Interviewer: The target is an XRE family transcriptional regulator from Hyphomicrobiales, and the binder is a minibinder.

Target sequence: MEARKLVGWNVRRLRVAEPYTIEELAEKAGVDGSFLARLERGQVNVGVVILDRLRRALGVRLTELFVEPAPGEKPPRPLPPGRRPRQSKSARR

Starting binder sequence: SLKEEIRELIEEYKEKLKELKENAVADEDRDVFEKLIEAVEDVTDAEDFLEALVENGHKISNEEDDIRFMDFIVEFVREAREIERRN

A model of the two together, with the target as the first chain:
């Protein structure tokens, strides 16, 4: 499995296991939520700085980001496109 | 033993790190790899090795050098985890 796809699979797995939403993990790691979503799908090249931020936010050792899927293990579901909570137009709270 | 197998793996990967330095595309990345080689010279523990690679490797700027460095890290982690599984 390509390195970026392997990392993305593990980040999603660990995020869901906590659990964290995309926005919660992105906030803790200091990255953009849309970038994190693409990262989890293996659609971006991830450097070591971002990996270090993510493992610290997830509270895991760096090696956990490189665990191979077990034979037949399916990755967690990707985040559906365009699915964002809408803000109230009136800003009612 | 687990410790002895890990030390041998680290020595193998120190040699591979020298290859990364020799084949660096960017001159500034060659300097980063040289500093990495120095930083890991006395390291014998897998987690310490990996931490040093990450802490010093973030300065790599060339995309090809970064891809090769990430592949190097992935390969090391896979072999280290296999050794740990066997022990």
């Amino acid at each position: 499995m390509e390195a970026r796809k392997l990392v993305g699979w593990n980040v999603r797995r660990l995020r869901v296991a906590e659990p964290y939403t995309i926005e919660e993990l992105a906030e803790k790691a200091g990255v953009d939520g849309s970038f994190l979503a693409r990262l989890e799908r293996g659609q971006v090249n991830v450097g070591v700085v971002i990996l270090d931020r993510l493992r610290r936010a997830l509270g895991v050792r760096l090696t956990e980001l490189f665990v191979e899927p077990a034979p037949g293990e399916k990755p967690p579901r990707p985040l559906p496109p365009g699915r964002r909570p809408r803000q109230s137009k009136s800003a009612r709270r | 033993s687990l410790k002895e197998e890990i030390r041998e793996l680290i020595e193998e990967y120190k040699e591979k790190l020298k290859e990364l330095k020799e084949n660096a595309v960017a001159d500034e990345d060659r300097d980063v790899f040289e500093k990495l080689i120095e930083a890991v010279e006395d390291v014998t523990d897998a987690e310490d090795f990996l931490e040093a690679l990450v802490e010093n490797g973030h300065k790599i700027s060339n995309e090809e050098d970064d891809i090769r460095f990430m592949d190097f890290i992935v390969e090391f982690v896979r072999e280290a985890r296999e050794i740990e599984r066997r022990n």

Interviewer: Every structure and every binding outcome discussed here is computed, and no measured affinity stands behind any of them. The first mutant is H58K, on the binder's third helix. What does His58 do in the starting design, and what follows from the substitution?

Designer: H58K is expected to enhance affinity by a wide margin, so it becomes the reference. His58 rests against the target's Val49. Lys58 keeps that contact and adds a salt bridge with the target's Asp52, though it also sits near the like-charged Arg56. Elsewhere, the binder's Arg81 gains a hydrogen bond to the backbone of the target's Thr63, while Met70 loses Phe66. A likely reason for the gain is that a positive charge suits the acidic Asp52.

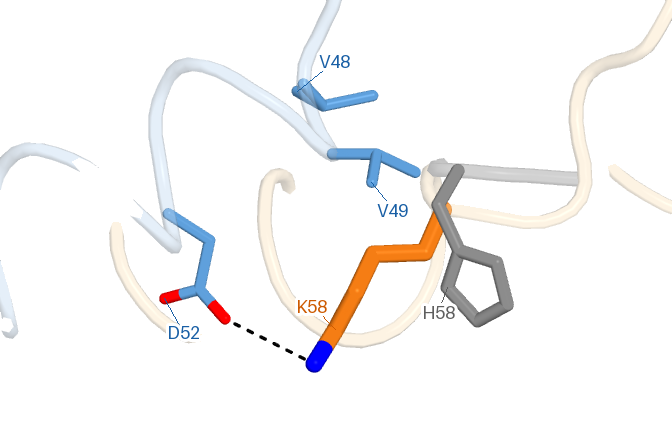
The close-up shows H58K beside the target's Val48, Val49 and Asp52, with the old side chain gray, the new one orange and the target's residues blue. Dashes in these pictures mark polar contacts in a single prediction; the text counts only contacts that most of the models share.

Interviewer: Now E47K, on the same helix. What is Glu47 doing there?

Designer: Computed binding goes down sharply, and the reference stays as it is. Glu47 forms a salt bridge with the target's Arg61, in a loop. Lys47 has no lasting contact with the target, and the binder's Val54 also loses its touch on Asp52. The probable cause is charge: lysine and Arg61 are both positive, so an attraction is replaced by a repulsion.

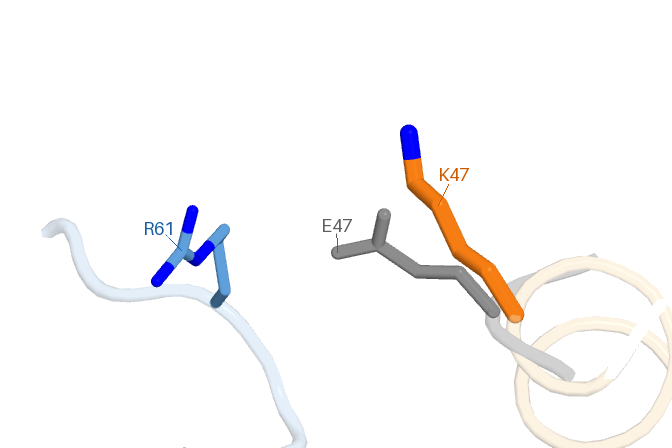
The close-up shows E47K and the target's Arg61.

Interviewer: The next mutant is a double, L50F/R81K. Leu50 is on helix 3 and Arg81 on helix 4. What do they touch, and how does the pair fare?

Designer: The pair is expected to reduce affinity greatly, and it is not kept. In the reference, Leu50 lies against the target's Leu62 and Thr63, while Arg81 hydrogen-bonds to the backbone of Thr63 and contacts Val67. For the mutant, the model finds no dependable arrangement on the target, so there are no new contacts to read. Perhaps the larger, aromatic phenylalanine fits poorly, or perhaps lysine is a weak stand-in for arginine; this mutant can't separate the two.

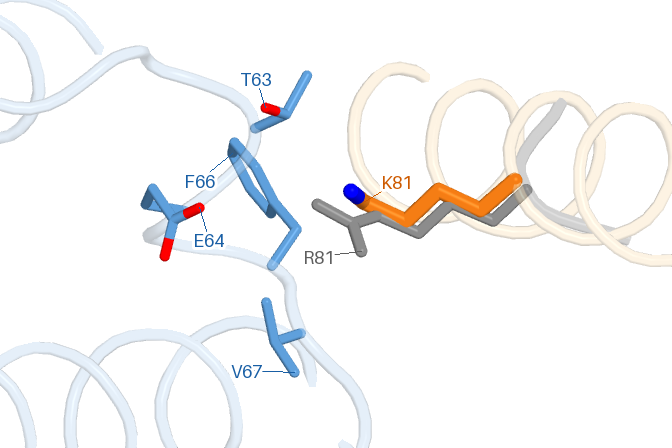
The close-up shows R81K, laid onto the earlier design's pose, with the target's Thr63, Glu64, Phe66 and Val67.

Interviewer: Back to position 58, which now holds lysine. What does K58W do?

Designer: Predicted affinity falls a long way, and Lys58 stays. The lysine touches Val49 and pairs with Asp52 on the target. With tryptophan, the prediction no longer settles on a reliable pose. Tryptophan is bulky and uncharged, so it can't replace the salt bridge with Asp52, which probably accounts for at least part of the loss.

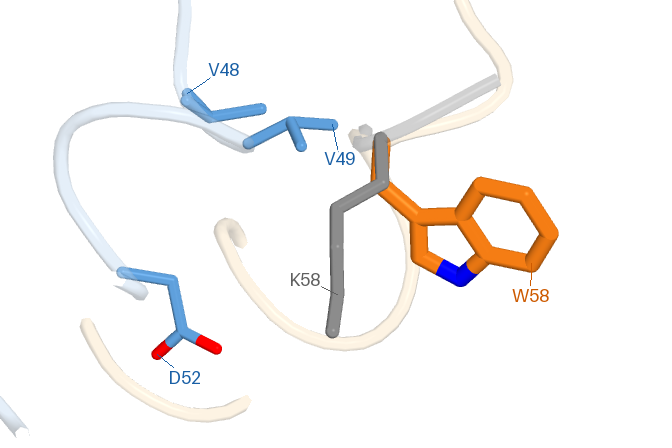
The close-up shows K58W near the target's Val48, Val49 and Asp52.

Interviewer: Then comes another double, R68K/M70I, on helix 4. Which of these residues meets the target?

Designer: The mutant is expected to enhance affinity, plainly though not dramatically, and both substitutions join the reference. Only position 70 meets the target. Met70 touches Gly47, Val48 and Leu51; Ile70 keeps the first two and gives up Leu51. Residue 68 has no steady target contact before or after. Nearby, the binder's Asp66 gains a contact with Gly47 and a hydrogen bond to the backbone of Val48. That new bond may be what helps, but the two substitutions arrive together, so neither can claim the credit.

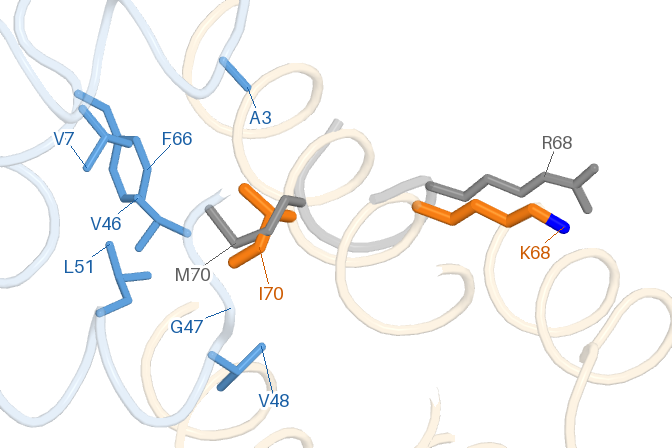
The close-up shows M70I and R68K with the target's Ala3, Val7, Val46, Gly47, Val48, Leu51 and Phe66.

Interviewer: R78K keeps a positive charge on helix 4. What does Arg78 hold on to, and does lysine hold it too?

Designer: Only in part, and computed binding drops steeply; the reference keeps Arg78. The arginine forms a salt bridge with the target's Glu68 and hydrogen-bonds to the backbone of Met1. Lysine keeps the salt bridge but loses the Met1 bond. The binder's Arg81 also loses its hydrogen bond to the backbone of Phe66. The lost polar contacts agree with the direction of the change, but they don't establish why it is so large.

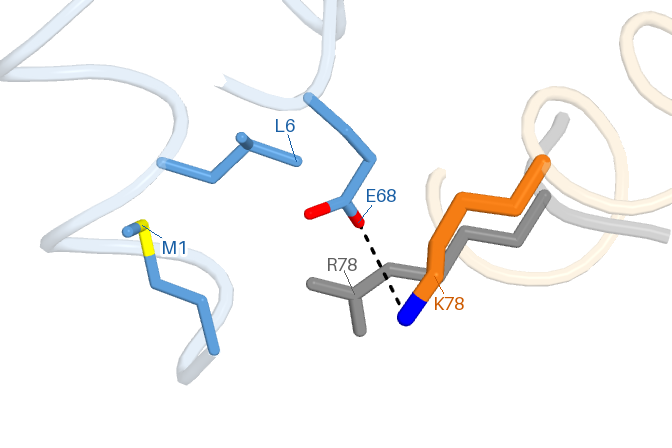
The close-up shows R78K with the target's Met1, Leu6 and Glu68.

Interviewer: F69L swaps an aromatic side chain for a smaller hydrophobic one, again on helix 4. What does residue 69 face?

Designer: It faces the target's Val48, and the substitution is expected to enhance affinity clearly. Leu69 enters the reference. Both phenylalanine and leucine touch Val48, and with leucine in place the binder's Val54 reaches Val48 as well. Against that, Leu50 lets go of Leu62 and Thr63. The smaller side chain may leave more room around Val48, though the contacts are mixed and don't prove it.

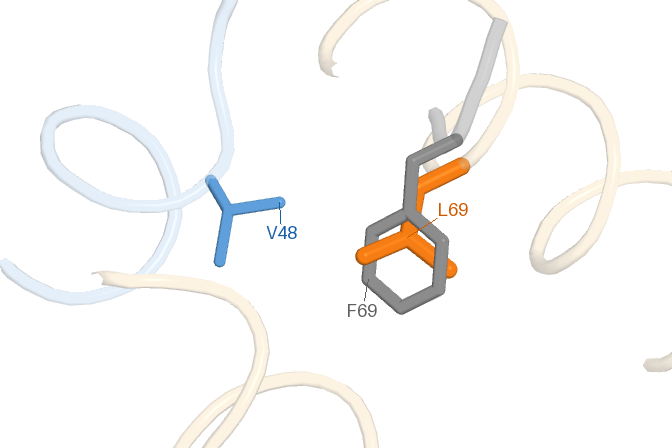
The close-up shows F69L and the target's Val48.

Interviewer: Asp66 has come up already. What happens with D66V?

Designer: Predicted affinity is much lower, so Asp66 remains. Asp66 touches Gly47 and hydrogen-bonds to the backbone of Val48, both on the target. Val66 still touches Gly47 but has no polar group to make that bond, which is a reasonable explanation for the loss. Ile70 also moves off Gly47, and Arg81 loses its bond to the backbone of Phe66. A new contact between Lys58 and Val48 doesn't make up for this.

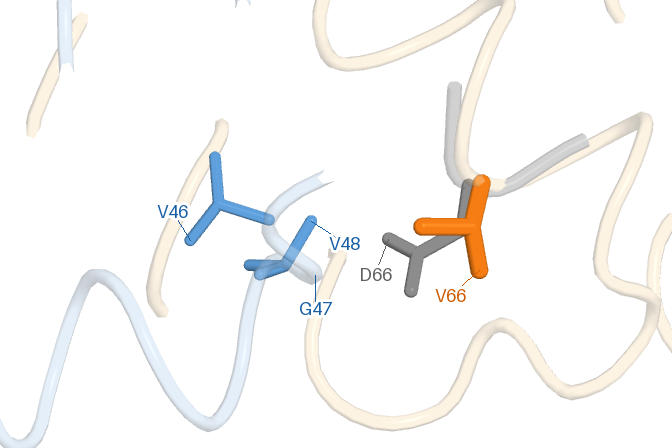
The close-up shows D66V with the target's Val46, Gly47 and Val48.

Interviewer: Arg81 is changed on its own this time, in R81L. What is at stake there?

Designer: R81L is expected to reduce affinity, clearly but less severely than D66V, and it is set aside. In the current reference, Arg81 hydrogen-bonds to the backbones of the target's Thr63 and Phe66 and lies against Val67. Leu81 has no steady contact with the target at all. Leucine is nonpolar and can't make those hydrogen bonds, so losing them is the likely reason.

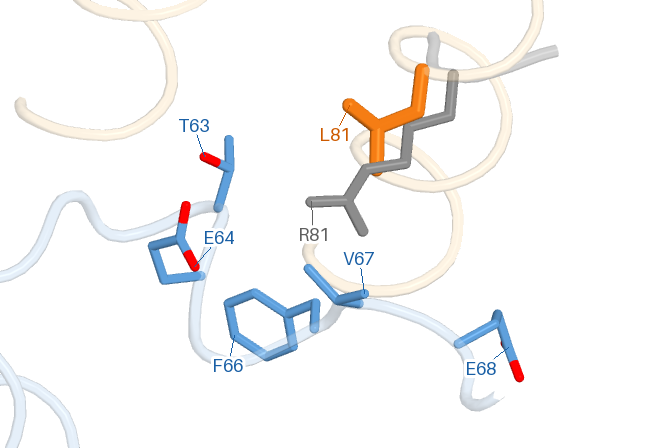
The close-up shows R81L with the target's Thr63, Glu64, Phe66, Val67 and Glu68.

Interviewer: Position 58 again, with proline this time: K58P. How much of lysine's role survives?

Designer: Very little, and computed binding goes down by a large amount. The reference holds on to Lys58. Pro58 still touches the target's Val49 but loses Asp52, salt bridge included. The binder's Glu55 also drops its salt bridge with the target's Arg56, although Glu47 gains some contact with Arg61. As with tryptophan, the missing positive charge opposite Asp52 offers a fitting explanation.

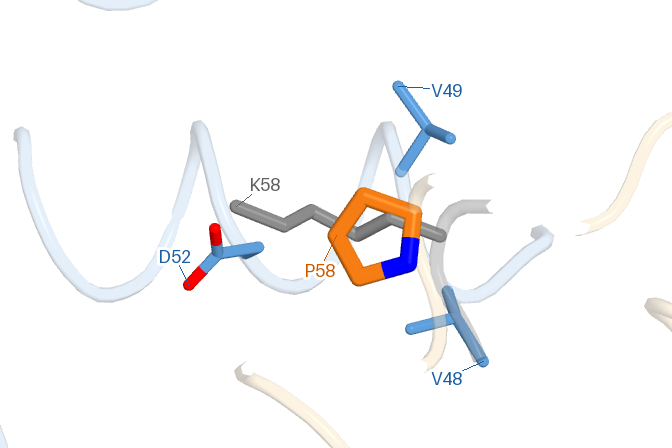
The close-up shows K58P near the target's Val48, Val49 and Asp52.

Interviewer: V77L is a small step up in size on helix 4. What does Val77 touch?

Designer: It touches the target's Phe66, and so does Leu77. Predicted affinity is essentially unchanged, so the reference stays put. Around it, Leu50 regains Leu62 and Thr63, while Ile70 loses Gly47 and Arg81 loses Val67. Both side chains are hydrophobic and suit the same aromatic neighbor, which may be why the exchange is neutral.

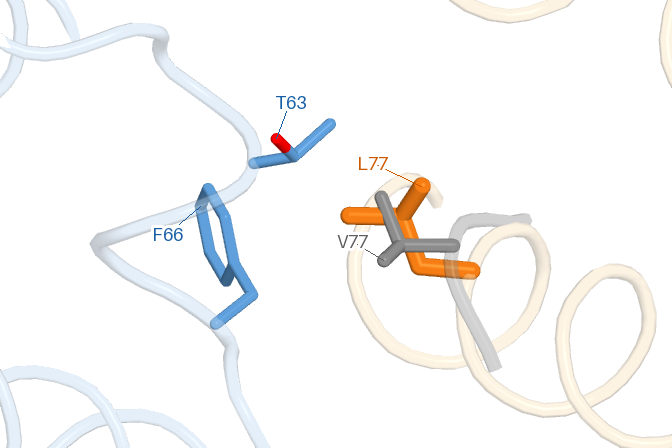
The close-up shows V77L with the target's Thr63 and Phe66.

Interviewer: V54F is a bigger increase in size, on helix 3. What surrounds Val54?

Designer: Val54 sits among the target's Val48, Asp52 and Leu62. Phe54 keeps all three and adds Leu51 and Phe66, yet the mutant is expected to reduce affinity, and Val54 stays. Glu55 loses its salt bridge with Arg56, and Arg81 loses its bond to the backbone of Phe66. The bulk of phenylalanine may disturb these neighbors, so extra hydrophobic contact here comes with a predicted cost.

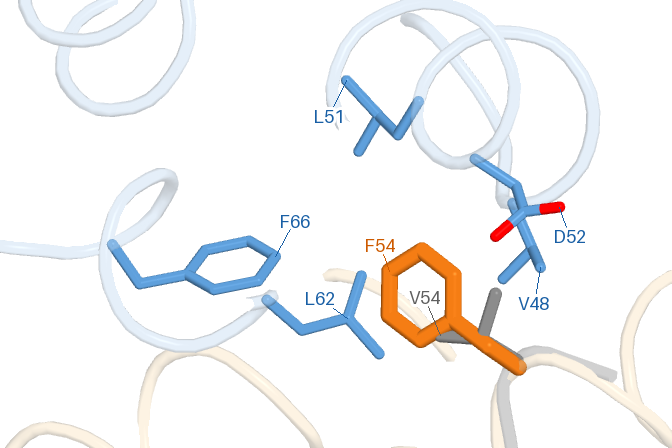
The close-up shows V54F with the target's Val48, Leu51, Asp52, Leu62 and Phe66.

Interviewer: The next double is V74I/R81K. What does each residue contribute on helix 4?

Designer: Together they lower computed binding, and neither is adopted. Val74 touches the target's Ala3 and Phe66, and Ile74 does the same. At position 81, lysine has only a faint contact with Thr63, in place of arginine's hydrogen bonds and its contact with Val67. The visible losses are therefore at 81, which hints that positive charge alone is not enough there. Still, the pair doesn't isolate either substitution.

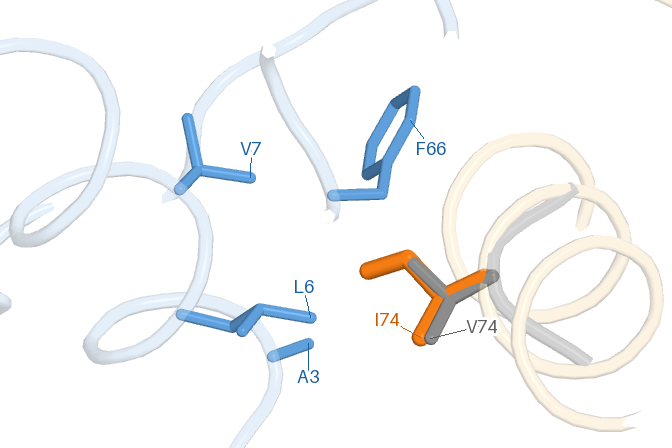
The close-up shows V74I with the target's Ala3, Leu6, Val7 and Phe66.

Interviewer: G57V puts a side chain where there was none, next to Lys58. Does Gly57 matter to the target?

Designer: Its own contact is slight, a brush against Val48, but the mutant is expected to reduce affinity severely. Gly57 stays in the reference. With valine, the model offers no trustworthy placement on the target, so the contacts can't explain the result. One possibility is that the added bulk isn't tolerated so close to the target.

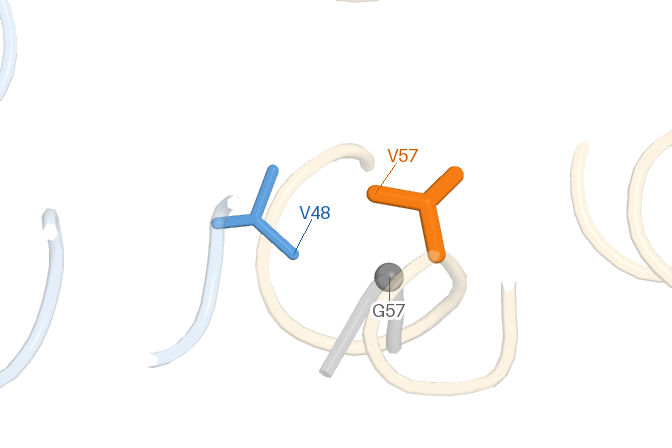
The close-up shows G57V and the target's Val48.

Interviewer: D66E keeps the negative charge and lengthens the side chain. Does Glu66 do the same work as Asp66?

Designer: On paper it does, and slightly more: it keeps the contact with Gly47 and the hydrogen bond to the backbone of Val48, and also touches Val48. Even so, computed binding falls heavily, and Asp66 is retained. Other contacts go missing: Leu69 leaves Val48, Ile70 leaves Gly47, and Arg81 loses the backbone of Phe66. The longer side chain may push its neighbors out of place, but the contacts at 66 itself don't account for the drop.

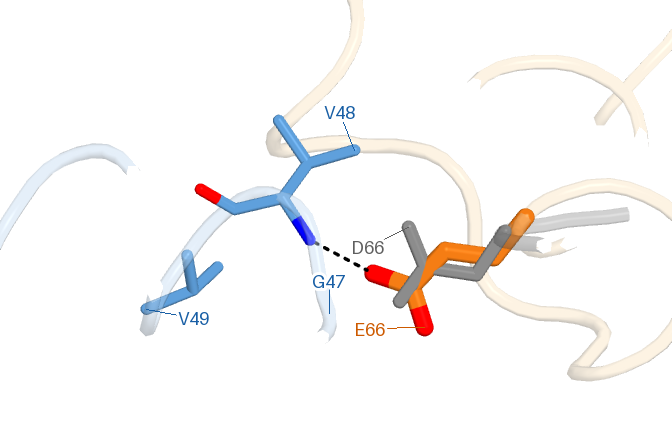
The close-up shows D66E with the target's Gly47, Val48 and Val49.

Interviewer: E63V removes a charge near the start of helix 4. What does Glu63 reach?

Designer: Only the edge of the target's Asn45, and weakly. Val63 has no steady contact, and predicted affinity stays about level. The reference is unchanged. With so little contact to lose, a neutral outcome is unsurprising.

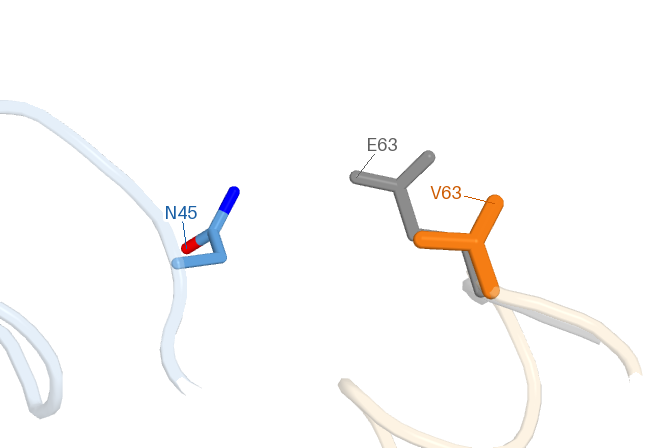
The close-up shows E63V and the target's Asn45.

Interviewer: And E63Q, which removes the charge but stays polar?

Designer: Again there is no real change in computed binding, and Glu63 stays. Gln63 also loses the faint touch on Asn45. Neither the charge nor the polarity of this side chain seems to count for much here.

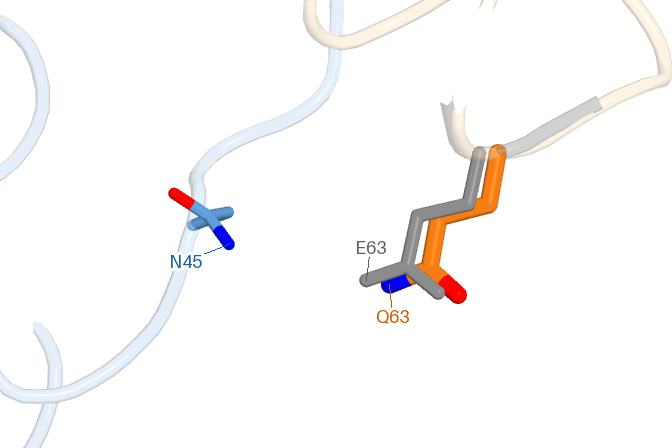
The close-up shows E63Q and the target's Asn45.

Interviewer: V74A/R78K trims one side chain and brings lysine back to position 78. How does that pair compare with the reference?

Designer: It is expected to bind about as well, so the reference is kept. Ala74 still touches the target's Phe66 but not Ala3. Lys78 has just a weak contact with Glu68, and Arg81 loses both of its backbone hydrogen bonds. Small gains appear elsewhere: Glu47 with Arg61, Ile70 with Leu51, Val77 with Thr63. They may offset the losses, but the contacts don't settle it. R78K alone looked far worse, but against an earlier reference that still had Phe69, so the two results aren't directly comparable.

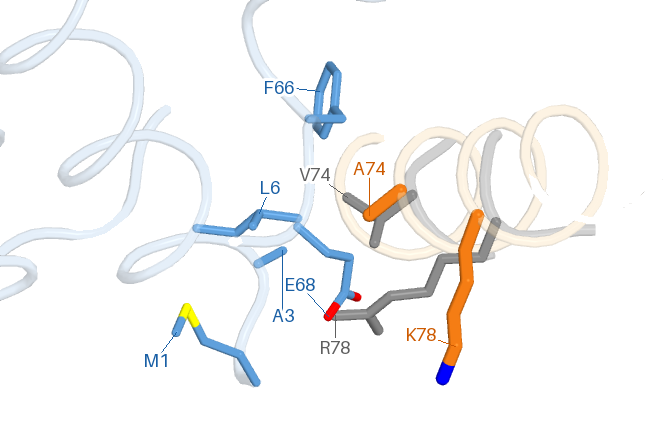
The close-up shows V74A and R78K with the target's Met1, Ala3, Leu6, Phe66 and Glu68.

Interviewer: Which design is the best of them all?

Designer: It is the reference carrying H58K/R68K/F69L/M70I, and its computed binding is far above that of the starting design.

Final binder sequence: SLKEEIRELIEEYKEKLKELKENAVADEDRDVFEKLIEAVEDVTDAEDFLEALVENGKKISNEEDDIKLIDFIVEFVREAREIERRN

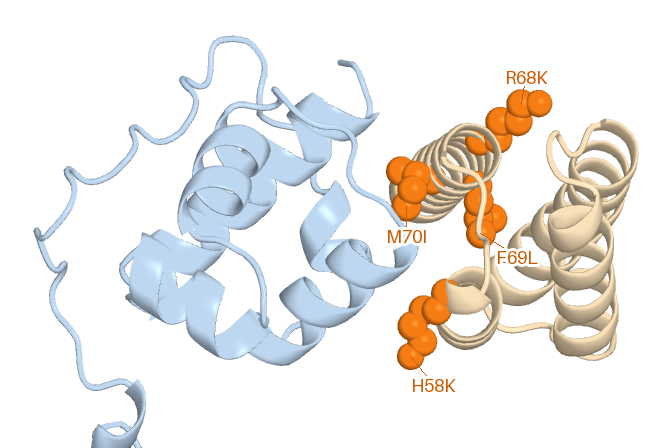
The whole final complex is shown with the target pale blue, the binder pale orange, and the side chains that differ from the start as orange spheres.

Interviewer: What, then, does this target want from a binder?

Designer: The predictions favor matching its charges first. On helix 3, position 47 wants a negative side chain for the target's Arg61, and position 58 wants lysine for Asp52; histidine, tryptophan and proline all look worse there. Glu51 and Glu55 pair with Arg55 and Arg56 in the final model, though no mutant tests them.

On helix 4, position 66 wants aspartate specifically, since both valine and the longer glutamate are predicted to be costly. Position 81 favors arginine: leucine is worse, and lysine appears only in poorer doubles. Arginine is the safer choice at 78, but the evidence for it is mixed.

The hydrophobic positions want a modest fit rather than maximum bulk. Leucine at 69 is favored over phenylalanine, and valine at 54 over phenylalanine. Isoleucine at 70 comes with a gain, but one shared with R68K. Position 77 accepts valine or leucine against Phe66, and 74 seems to need only a small hydrophobic side chain, though it is never tested alone. Position 63 is permissive.

What to avoid is a positive charge facing Arg61, an uncharged residue facing Asp52, and added bulk at 54 or 57. More contacts don't guarantee better predicted binding, as V54F and D66E both show.